The target is the arginine repressor from Entomospira, possibly just one domain of it.

Target sequence: MKARIHRLKLIERLIAEKHISSQEQLQNYLEHEGYKVTQATLSRDLRTLQVWRTVDKFGSFRYMLPSEGGVQSSFVNESQMDVERGCLSLDFSGSLAVFRSPEGFASSLGLAIEHLGFDEILGVVAGFDTVFVALREEVRPEDFVLALREKVPNIRVKGYSA

Starting minibinder: SRRELRRVLLGEAQRLIERVRATGDPRDLRILGALLEALIELVNSSMSPVDGGPSDAEEDAEALVEAMAEYREIRAAALRRQ

In silico complex, binder last:
Amino acid sequence: MKARIHRLKLIERLIAEKHISSQEQLQNYLEHEGYKVTQATLSRDLRTLQVWRTVDKFGSFRYMLPSEGGVQSSFVNESQMDVERGCLSLDFSGSLAVFRSPEGFASSLGLAIEHLGFDEILGVVAGFDTVFVALREEVRPEDFVLALREKVPNIRVKGYSA
Amino acid sequence: SRRELRRVLLGEAQRLIERVRATGDPRDLRILGALLEALIELVNSSMSPVDGGPSDAEEDAEALVEAMAEYREIRAAALRRQ
């Protein structure tokens, strides 16, 4: 049906051009454009378009269209060296080890930490210049620093000065 | 698991919020901002299409949105004290 095709194209345009955070908000935009649709119809349209709901940098929900595939990282084989050169500092906050890295290197540093295979780590997440390592509940900062030096002997960490 | 990791990191963000509200420590405020930014990628990588099925990440996304709102309030209050 041509009306459905036009509606789907309009939804794509609205999601790309507007900050839309809910079906209700999208429904309102569509009504303004002359399309009165039920929430059930809109849910099917969003499923058809494979629309995602994400959290943006401002802490708001936003609908997004699917993106094309991403580029794979090729740094897996140099884990020890990546940690050594990528760790500018190491601090601790609560159960987190907080690594500072050169800008843009945090993802490579985080991947390297994961590949070194620490039993002490629950998981790793990387931002832009910071890597957060969630330590397992029984692991103290001193335990992690010891394990880190065993795997990366040349690492320079300020908390080491003991 | 990634679900466990999300929950631990969100918990640490909440504890940081409480600590910054009590102390105003600018280093903790910076760590909180960086942690919330890193959580965006982790949470978004776990989200499903809007009607694609159940997602425990959706509850975590709601918590992240709320924590970011609190972070903005704390940062705005800190700027007013200058």
């Amino acid at each position: 049906m041509k009306a459905r095709i036009h509606r789907l194209k309009l939804i794509e345009r609205l999601i790309a051009e507007k900050h839309i955070s809910s079906q209700e908000q999208l429904q309102n935009y569509l009504e303004h454009e002359g399309y009165k649709v039920t929430q059930a119809t809109l849910s099917r349209d969003l499923r058809t378009l494979q629309v995602w709901r994400t959290v943006d940098k401002f802490g708001s929900f936003r609908y997004m269209l699917p993106s094309e595939g991403g580029v794979q990282s090729s740094f897996v084989n140099e884990s020890q060296m990546d940690v050594e050169r990528g760790c500018l500092s190491l601090d601790f906050s609560g159960s987190l080890a907080v690594f500072r890295s050169p800008e843009g290197f945090a993802s490579s540093l985080g991947l390297a930490i994961e590949h070194l295979g620490f039993d002490e780590i629950l998981g790793v997440v990387a931002g832009f210049d910071t890597v957060f390592v969630a330590l397992r509940e029984e692991v103290r900062p001193e335990d992690f620093v010891l394990a880190l030096r065993e795997k990366v002997p040349n690492i320079r960490v300020k908390g080491y000065s003991a | 698991s990634r679900r466990e990791l999300r929950r631990v990191l969100l918990g640490e963000a909440q504890r940081l919020i409480e600590r910054v509200r009590a102390t105003g420590d600018p280093r903790d405020l910076r760590i909180l901002g960086a942690l919330l930014e890193a959580l965006i990628e982790l949470v978004n990588s776990s989200m499903s299409p809007v009607d694609g099925g159940p997602s425990d990440a959706e509850e975590d996304a709601e918590a992240l949105v709320e924590a970011m709102a609190e972070y903005r309030e704390i940062r705005a209050a800190a700027l007013r004290r200058q």

Every structure and outcome here is a computer prediction, and none comes from an experiment.

## Mutant 1

Leu9Val in binder helix 1, with Ile31Leu and Leu39Ile in helix 2, raises predicted affinity. Ile31 only grazed the target's Phe132, whereas Leu31 lies against both Phe132 and Val98, probably fitting this hydrophobic strand surface better. Val9 largely withdraws from target Leu96 and Val125, and position 39 stays out of contact. The binder's Ala38 and Leu42 also gain contacts, with Ala126 and Val125 respectively. Credit cannot be assigned to one mutation, and all three enter the working design.

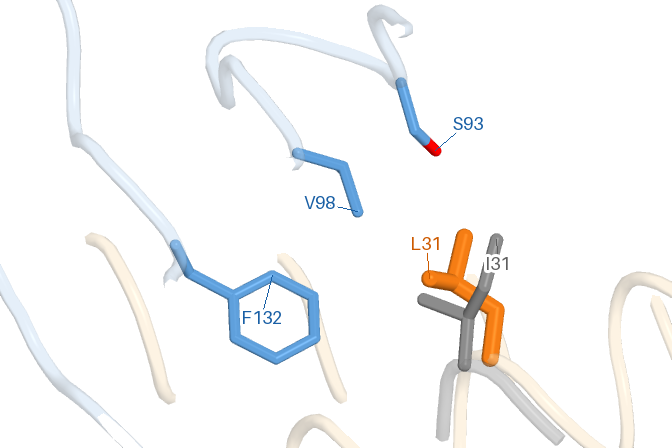
Ile31Leu beside Ser93, Val98 and Phe132, with the old side chain gray, the new one orange and target residues blue. Only one of the repeated predictions is pictured each time, with dashes for its possible hydrogen bonds; the text follows the consensus of the predictions, so the two can differ.

## Mutant 2

With Glu12Asp, Leu35Arg and Ala61Arg, one in each helix, predicted affinity falls sharply. No reliable pose emerges, so only the old contacts can guide us. Glu12 hydrogen-bonded to target Ser95, which the shorter aspartate may not reach. Leu35 rested on target Leu96 and Phe132, and Ala61 on Phe61, all unfriendly surfaces for a charge.

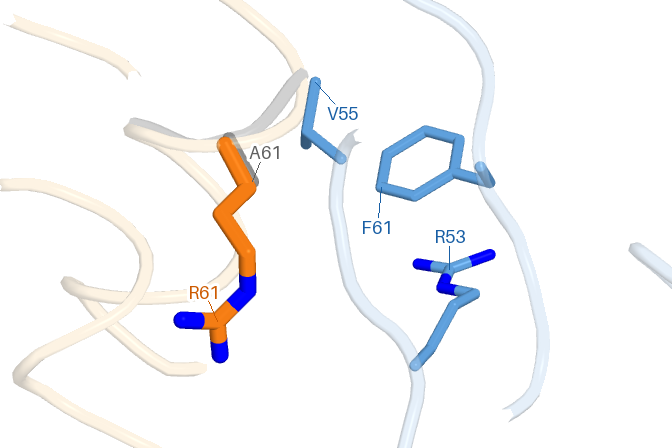
Ala61Arg overlaid on the earlier pose, near target Arg53, Val55 and Phe61.

## Mutant 3

Glu37Asp in helix 2 and Asp56Glu in helix 3 leave predicted affinity essentially unchanged. Both preserve charge and lie at or beyond the interface's edge: position 37 loses a faint touch on target Phe128, and position 56 has no partner. Binder Ile40 also leaves Lys57. Neither mutation is kept.

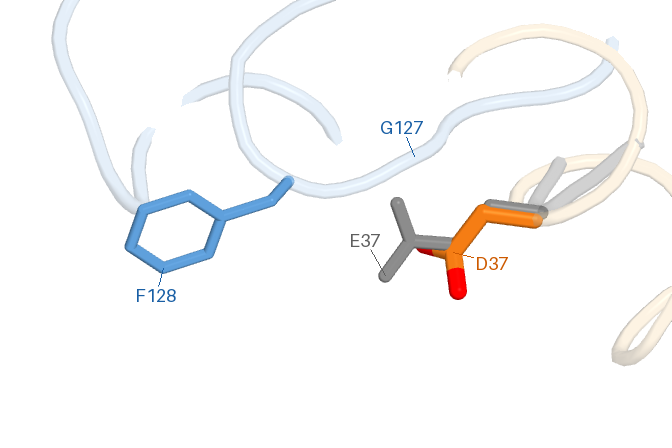
Glu37Asp near target Gly127 and Phe128.

## Mutant 4

Met47Gln in the loop, with Asp56Glu and Val65Tyr in helix 3, gives a better predicted binder. Met47 brushed target Trp52 and Arg53, and Val65 sat against Val55, Gly59 and Phe61, yet none of the new side chains holds a contact. Binder Ile40 and Asn44 also let go of the target's 54–57 stretch. These losses do not explain the gain, though they suggest this patch is dispensable. All three mutations carry forward.

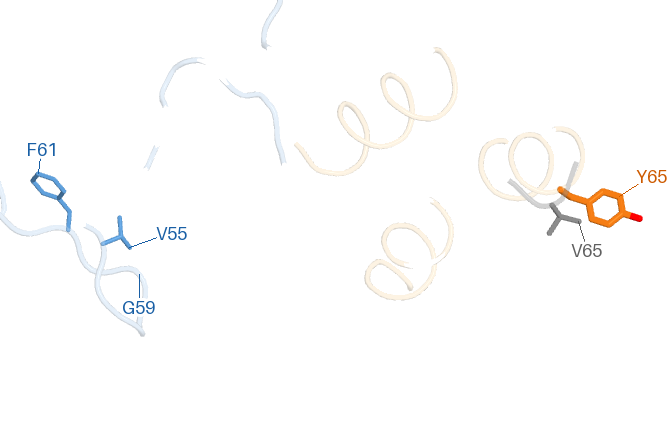
Val65Tyr with target Val55, Gly59 and Phe61.

## Mutant 5

Predicted affinity is lower with Arg15Glu in helix 1 and Leu31Lys and Leu42Phe in helix 2. The pose shifts, and position 15 loses its hydrogen bond to target Ser93. Lys31 trades Val98 and Phe132 for a salt bridge to Asp91, probably poor compensation for hydrophobic contact. Phe42 meets Val125 as the leucine did.

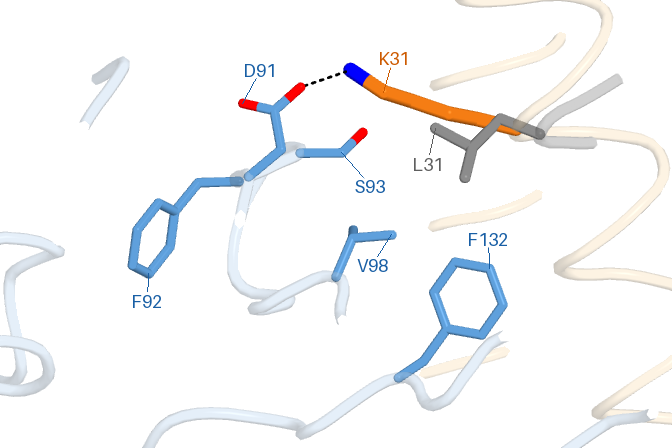
Leu31Lys among target Asp91, Phe92, Ser93, Val98 and Phe132.

## Mutant 6

Glu4Trp in helix 1 and Ala38His in helix 2 make a much poorer predicted binder. The complex cannot be modelled with confidence. Glu4 lay against target Leu122, while Ala38 nestled against Val125, Ala126 and Phe132, where a histidine ring probably has no room.

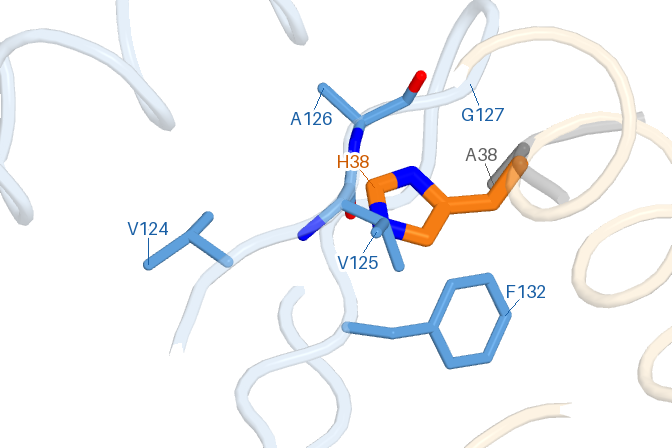
Ala38His overlaid on the earlier pose, near target residues 124–127 and Phe132.

## Mutant 7

Combining Ser1Gln and Glu4Phe near the N-terminus with Ala34Leu in helix 2 lowers predicted affinity greatly. Both N-terminal positions loosen their hold on target Leu122. Leu34 keeps the alanine's contact with Phe132, but binder Ala38 loses Ala126, so the extra bulk may be propping helix 2 away from the target.

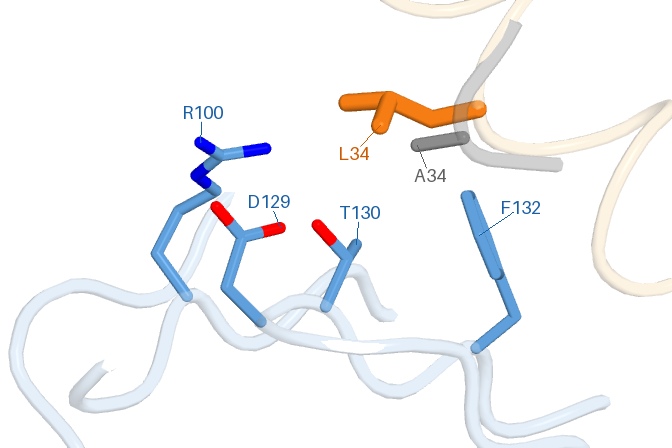
Ala34Leu near target Arg100, Asp129, Thr130 and Phe132.

## Mutant 8

Predicted affinity falls with Leu31Trp, Ala34Val and Glu41Asn, all in helix 2. Trp31 spreads over target Asp91, Ser93 and Val98 but leaves Phe132, as does binder Ala38. Val34 adds Thr130 to its Phe132 contact, and position 41 still just skims Ala126. The added contacts apparently cannot make up for a looser seat on Phe132.

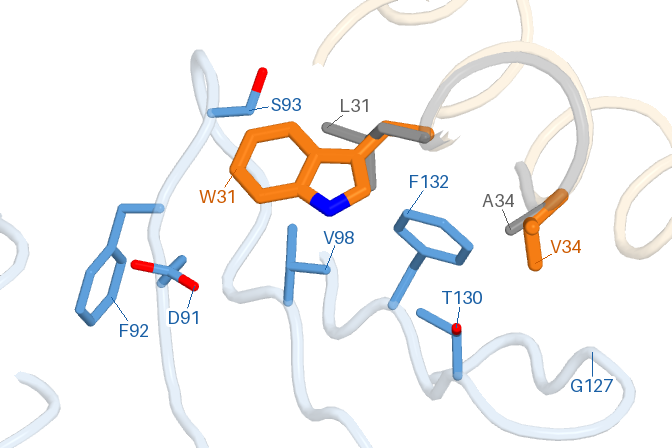
Leu31Trp and Ala34Val near target Asp91, Ser93, Val98, Thr130 and Phe132.

## Mutant 9

Asn44Thr in helix 2 and Val50Ile in the following loop yield higher predicted affinity. Neither position engages the target before or after, and binder Ala38 actually loses Val125 and Ala126. The contacts offer no explanation, although an effect on the binder's own conformation is possible. Both mutations join the working design.

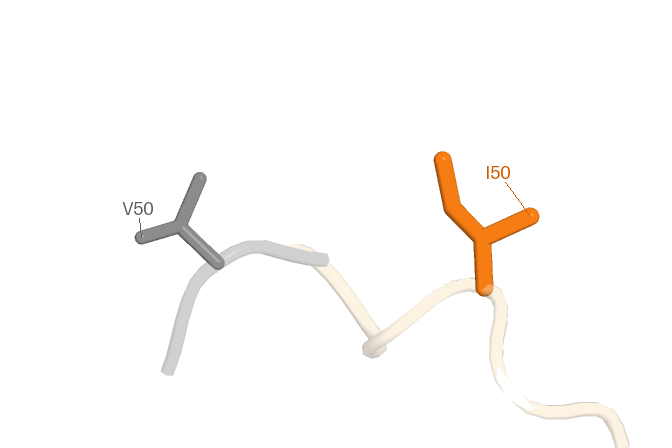
Val50Ile, with the old binder overlaid on the new pose and no target residue close enough to draw.

## Mutant 10

Glu37Gln and the reversion Thr44Asn in helix 2, with Tyr65Ala in helix 3, give a poorer predicted binder. None has a lasting target contact in either design, but the pose moves and binder Ala38 regains Val125. Since positions 44 and 65 both changed in earlier improvements, they may matter indirectly.

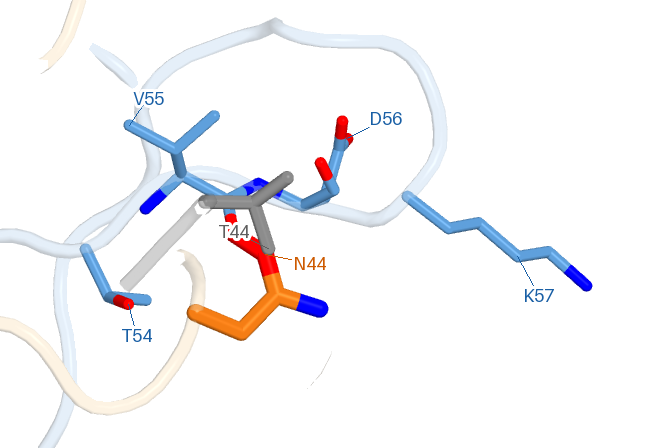
Thr44Asn near target Thr54, Val55, Asp56 and Lys57, with the old binder overlaid on the new pose.

## Mutant 11

Predicted affinity drops steeply with Glu12Gln and Leu16Phe in helix 1 and Arg30Glu in helix 2. Gln12 preserves the hydrogen bonds to target Ser95, and Phe16 leans more firmly on Ser93. Arg30, despite lying against the like-charged Arg100, formed a salt bridge to Asp129 and a hydrogen bond to Thr130. Glu30 swaps these for a salt bridge to Arg100, and binder Leu31 slips off Val98. The seemingly sensible charge reversal may therefore cost more than it gains.

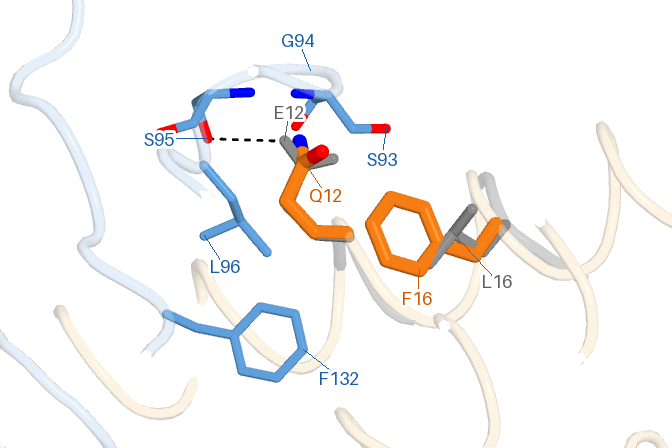
Glu12Gln and Leu16Phe beside target residues 93–96 and Phe132.

## Mutant 12

Leu5Trp and Arg19Gln in helix 1, plus Arg30Asn in helix 2, leave predicted affinity far lower. Trp5 extends the leucine's contact with target Gly123 to Leu122 and Val124. However, Gln19 loses the hydrogen bond to Ser93, Asn30 keeps none of the arginine's partners, and binder Leu31 again leaves Val98. The lost polar anchors probably outweigh the broader packing.

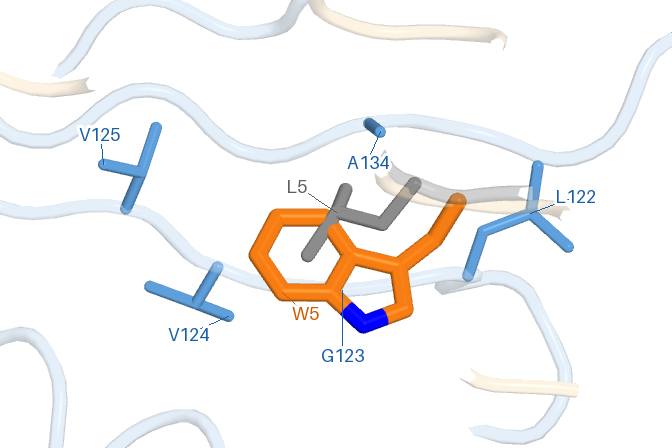
Leu5Trp against target residues 122–125 and Ala134.

## Mutant 13

Predicted affinity falls with Ser48Arg and Ser55Thr in the loop and Arg81Ser at the end of helix 3. These positions have no persistent target partner with either side chain, so the contacts leave the result unexplained.

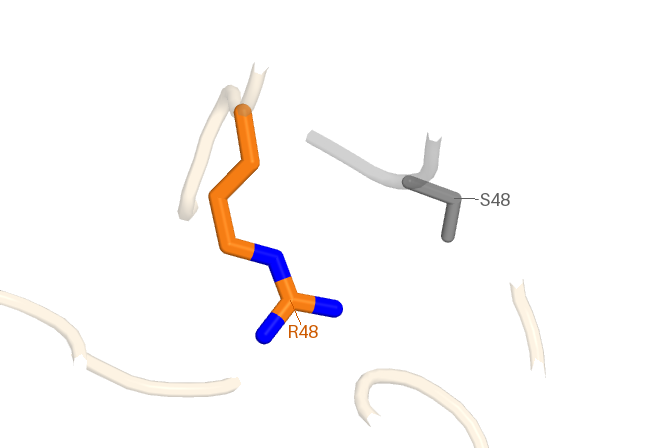
Ser48Arg, with the old binder overlaid on the new pose and no target residue within drawing range.

## Mutant 14

Glu4Asp and Glu12Ala in helix 1, with Ala38Phe in helix 2, produce a far poorer predicted binder. Its placement is uncertain. Alanine cannot make Glu12's side-chain hydrogen bonds to target Ser95, Asp4 offers Leu122 less surface, and Phe38 probably crowds Phe132.

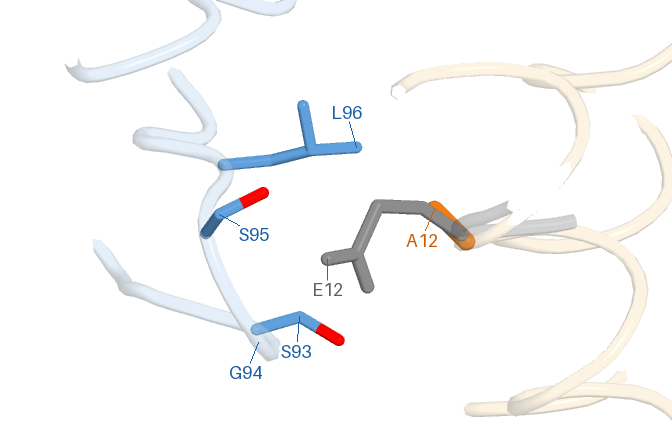
Glu12Ala overlaid on the earlier pose, beside target residues 93–96.

## Mutant 15

Predicted affinity is much lower with Leu5Arg in helix 1 and Arg30Gln and Leu35Arg in helix 2. There is no trustworthy pose. Gln30 cannot form the salt bridge to target Asp129, and the arginines would put charges where leucines covered Gly123 and the Leu96–Phe132 pair.

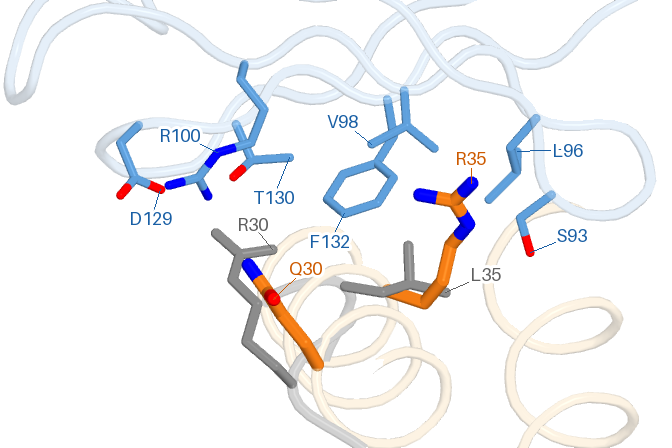
Arg30Gln and Leu35Arg overlaid on the earlier pose, near target Leu96, Arg100, Asp129, Thr130 and Phe132.

## Mutant 16

Glu4Pro and Leu16Met in helix 1, with Leu35Glu in helix 2, cause a large fall in predicted affinity. The model finds no convincing arrangement. A negative charge probably suits target Leu96 and Phe132 no better than a positive one, and proline may distort the helix beside Leu122. Leu16 had only brushed Ser93.

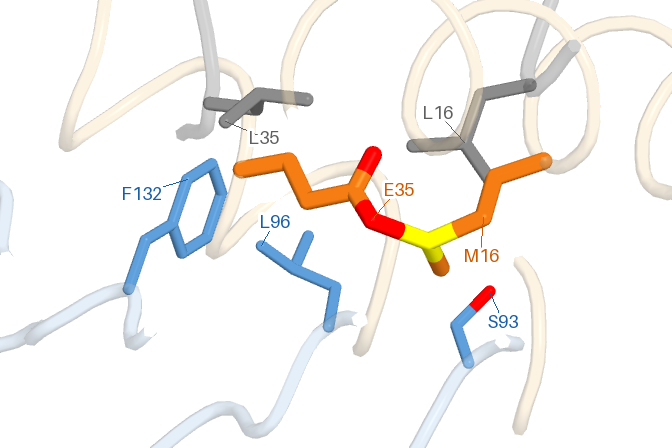
Leu35Glu and Leu16Met near target Ser93, Leu96 and Phe132.

## Mutant 17

The mutant with Glu12Met and Arg19Gln in helix 1 and Leu35Ala in helix 2 is a much poorer predicted binder. Its pose is unresolved. Met12 cannot reproduce the hydrogen bonds to target Ser95, Gln19 may miss Ser93, and Ala35 would leave a gap over Leu96 and Phe132, suggesting that size matters there too.

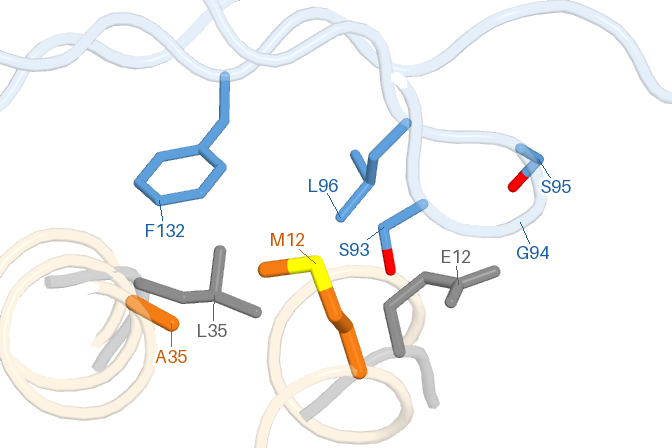
Glu12Met and Leu35Ala near target residues 93–96 and Phe132.

## Mutant 18

Predicted affinity falls heavily with Arg30Lys, Leu31Phe and Ile39Val, all in helix 2. Phe31 retains target Val98 and Phe132 and adds Ser93, while position 39 still grazes Val125. Lys30 keeps the charge but loses Arg100, Asp129 and Thr130, hinting that arginine's reach and branched hydrogen-bonding tip are what count.

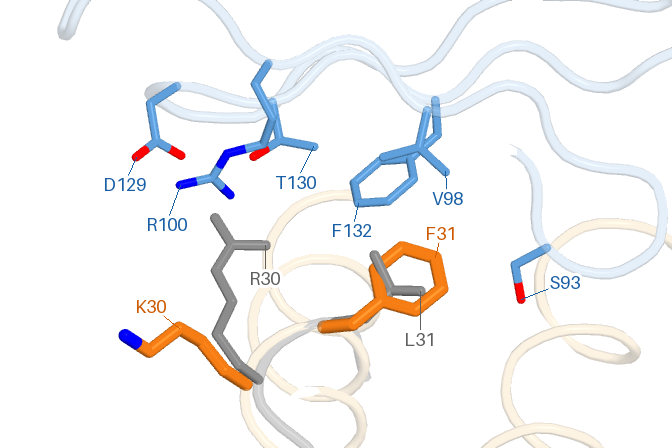
Leu31Phe and Arg30Lys near target Ser93, Val98, Arg100, Asp129, Thr130 and Phe132.

## The final design

The best design is mutant 9, carrying Leu9Val, Ile31Leu, Leu39Ile, Asn44Thr, Met47Gln, Val50Ile, Asp56Glu and Val65Tyr. Its predicted affinity is far higher than the starting design's, and its interface is modelled confidently.

Final sequence: SRRELRRVVLGEAQRLIERVRATGDPRDLRLLGALLEAIIELVTSSQSPIDGGPSEAEEDAEALYEAMAEYREIRAAALRRQ

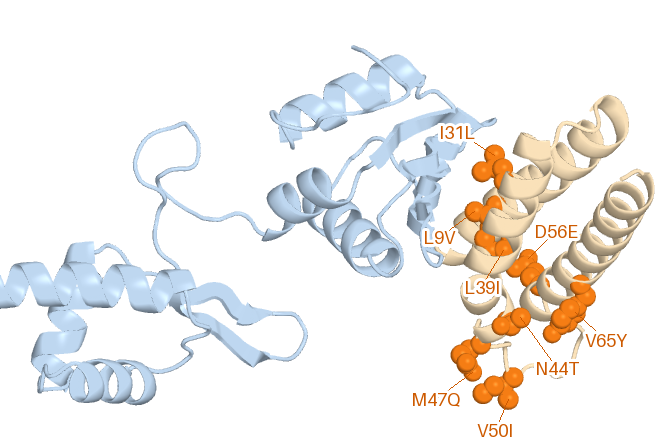
The final complex, with the target pale blue, the binder pale orange and side chains differing from the start as orange spheres.

## What this target wants

Because mutations came in groups, preferences at individual positions are inferences. The predictions favor a hydrophobic face on binder helix 2 laid across the target's strands: Leu31 on Val98 and Phe132, Leu35 on Leu96 and Phe132, Leu42 on Val125, and small alanines at 34 and 38 against Phe132. Binder Glu4, Leu5 and Val8 cover target Leu122 and Gly123.

Around this core they favor long polar side chains on the binder: Glu12 to Ser95, Arg19 to Ser93, and Arg30 to Asp129 and Thr130. They disfavor charge or truncation at 35, lysine or aromatic rings at 31, extra bulk at 34 and 38, and replacing Glu4, Glu12 or Arg30, even conservatively. The binder's loop and helix 3 need no direct target contact in these models, though changes there can still move predicted affinity either way.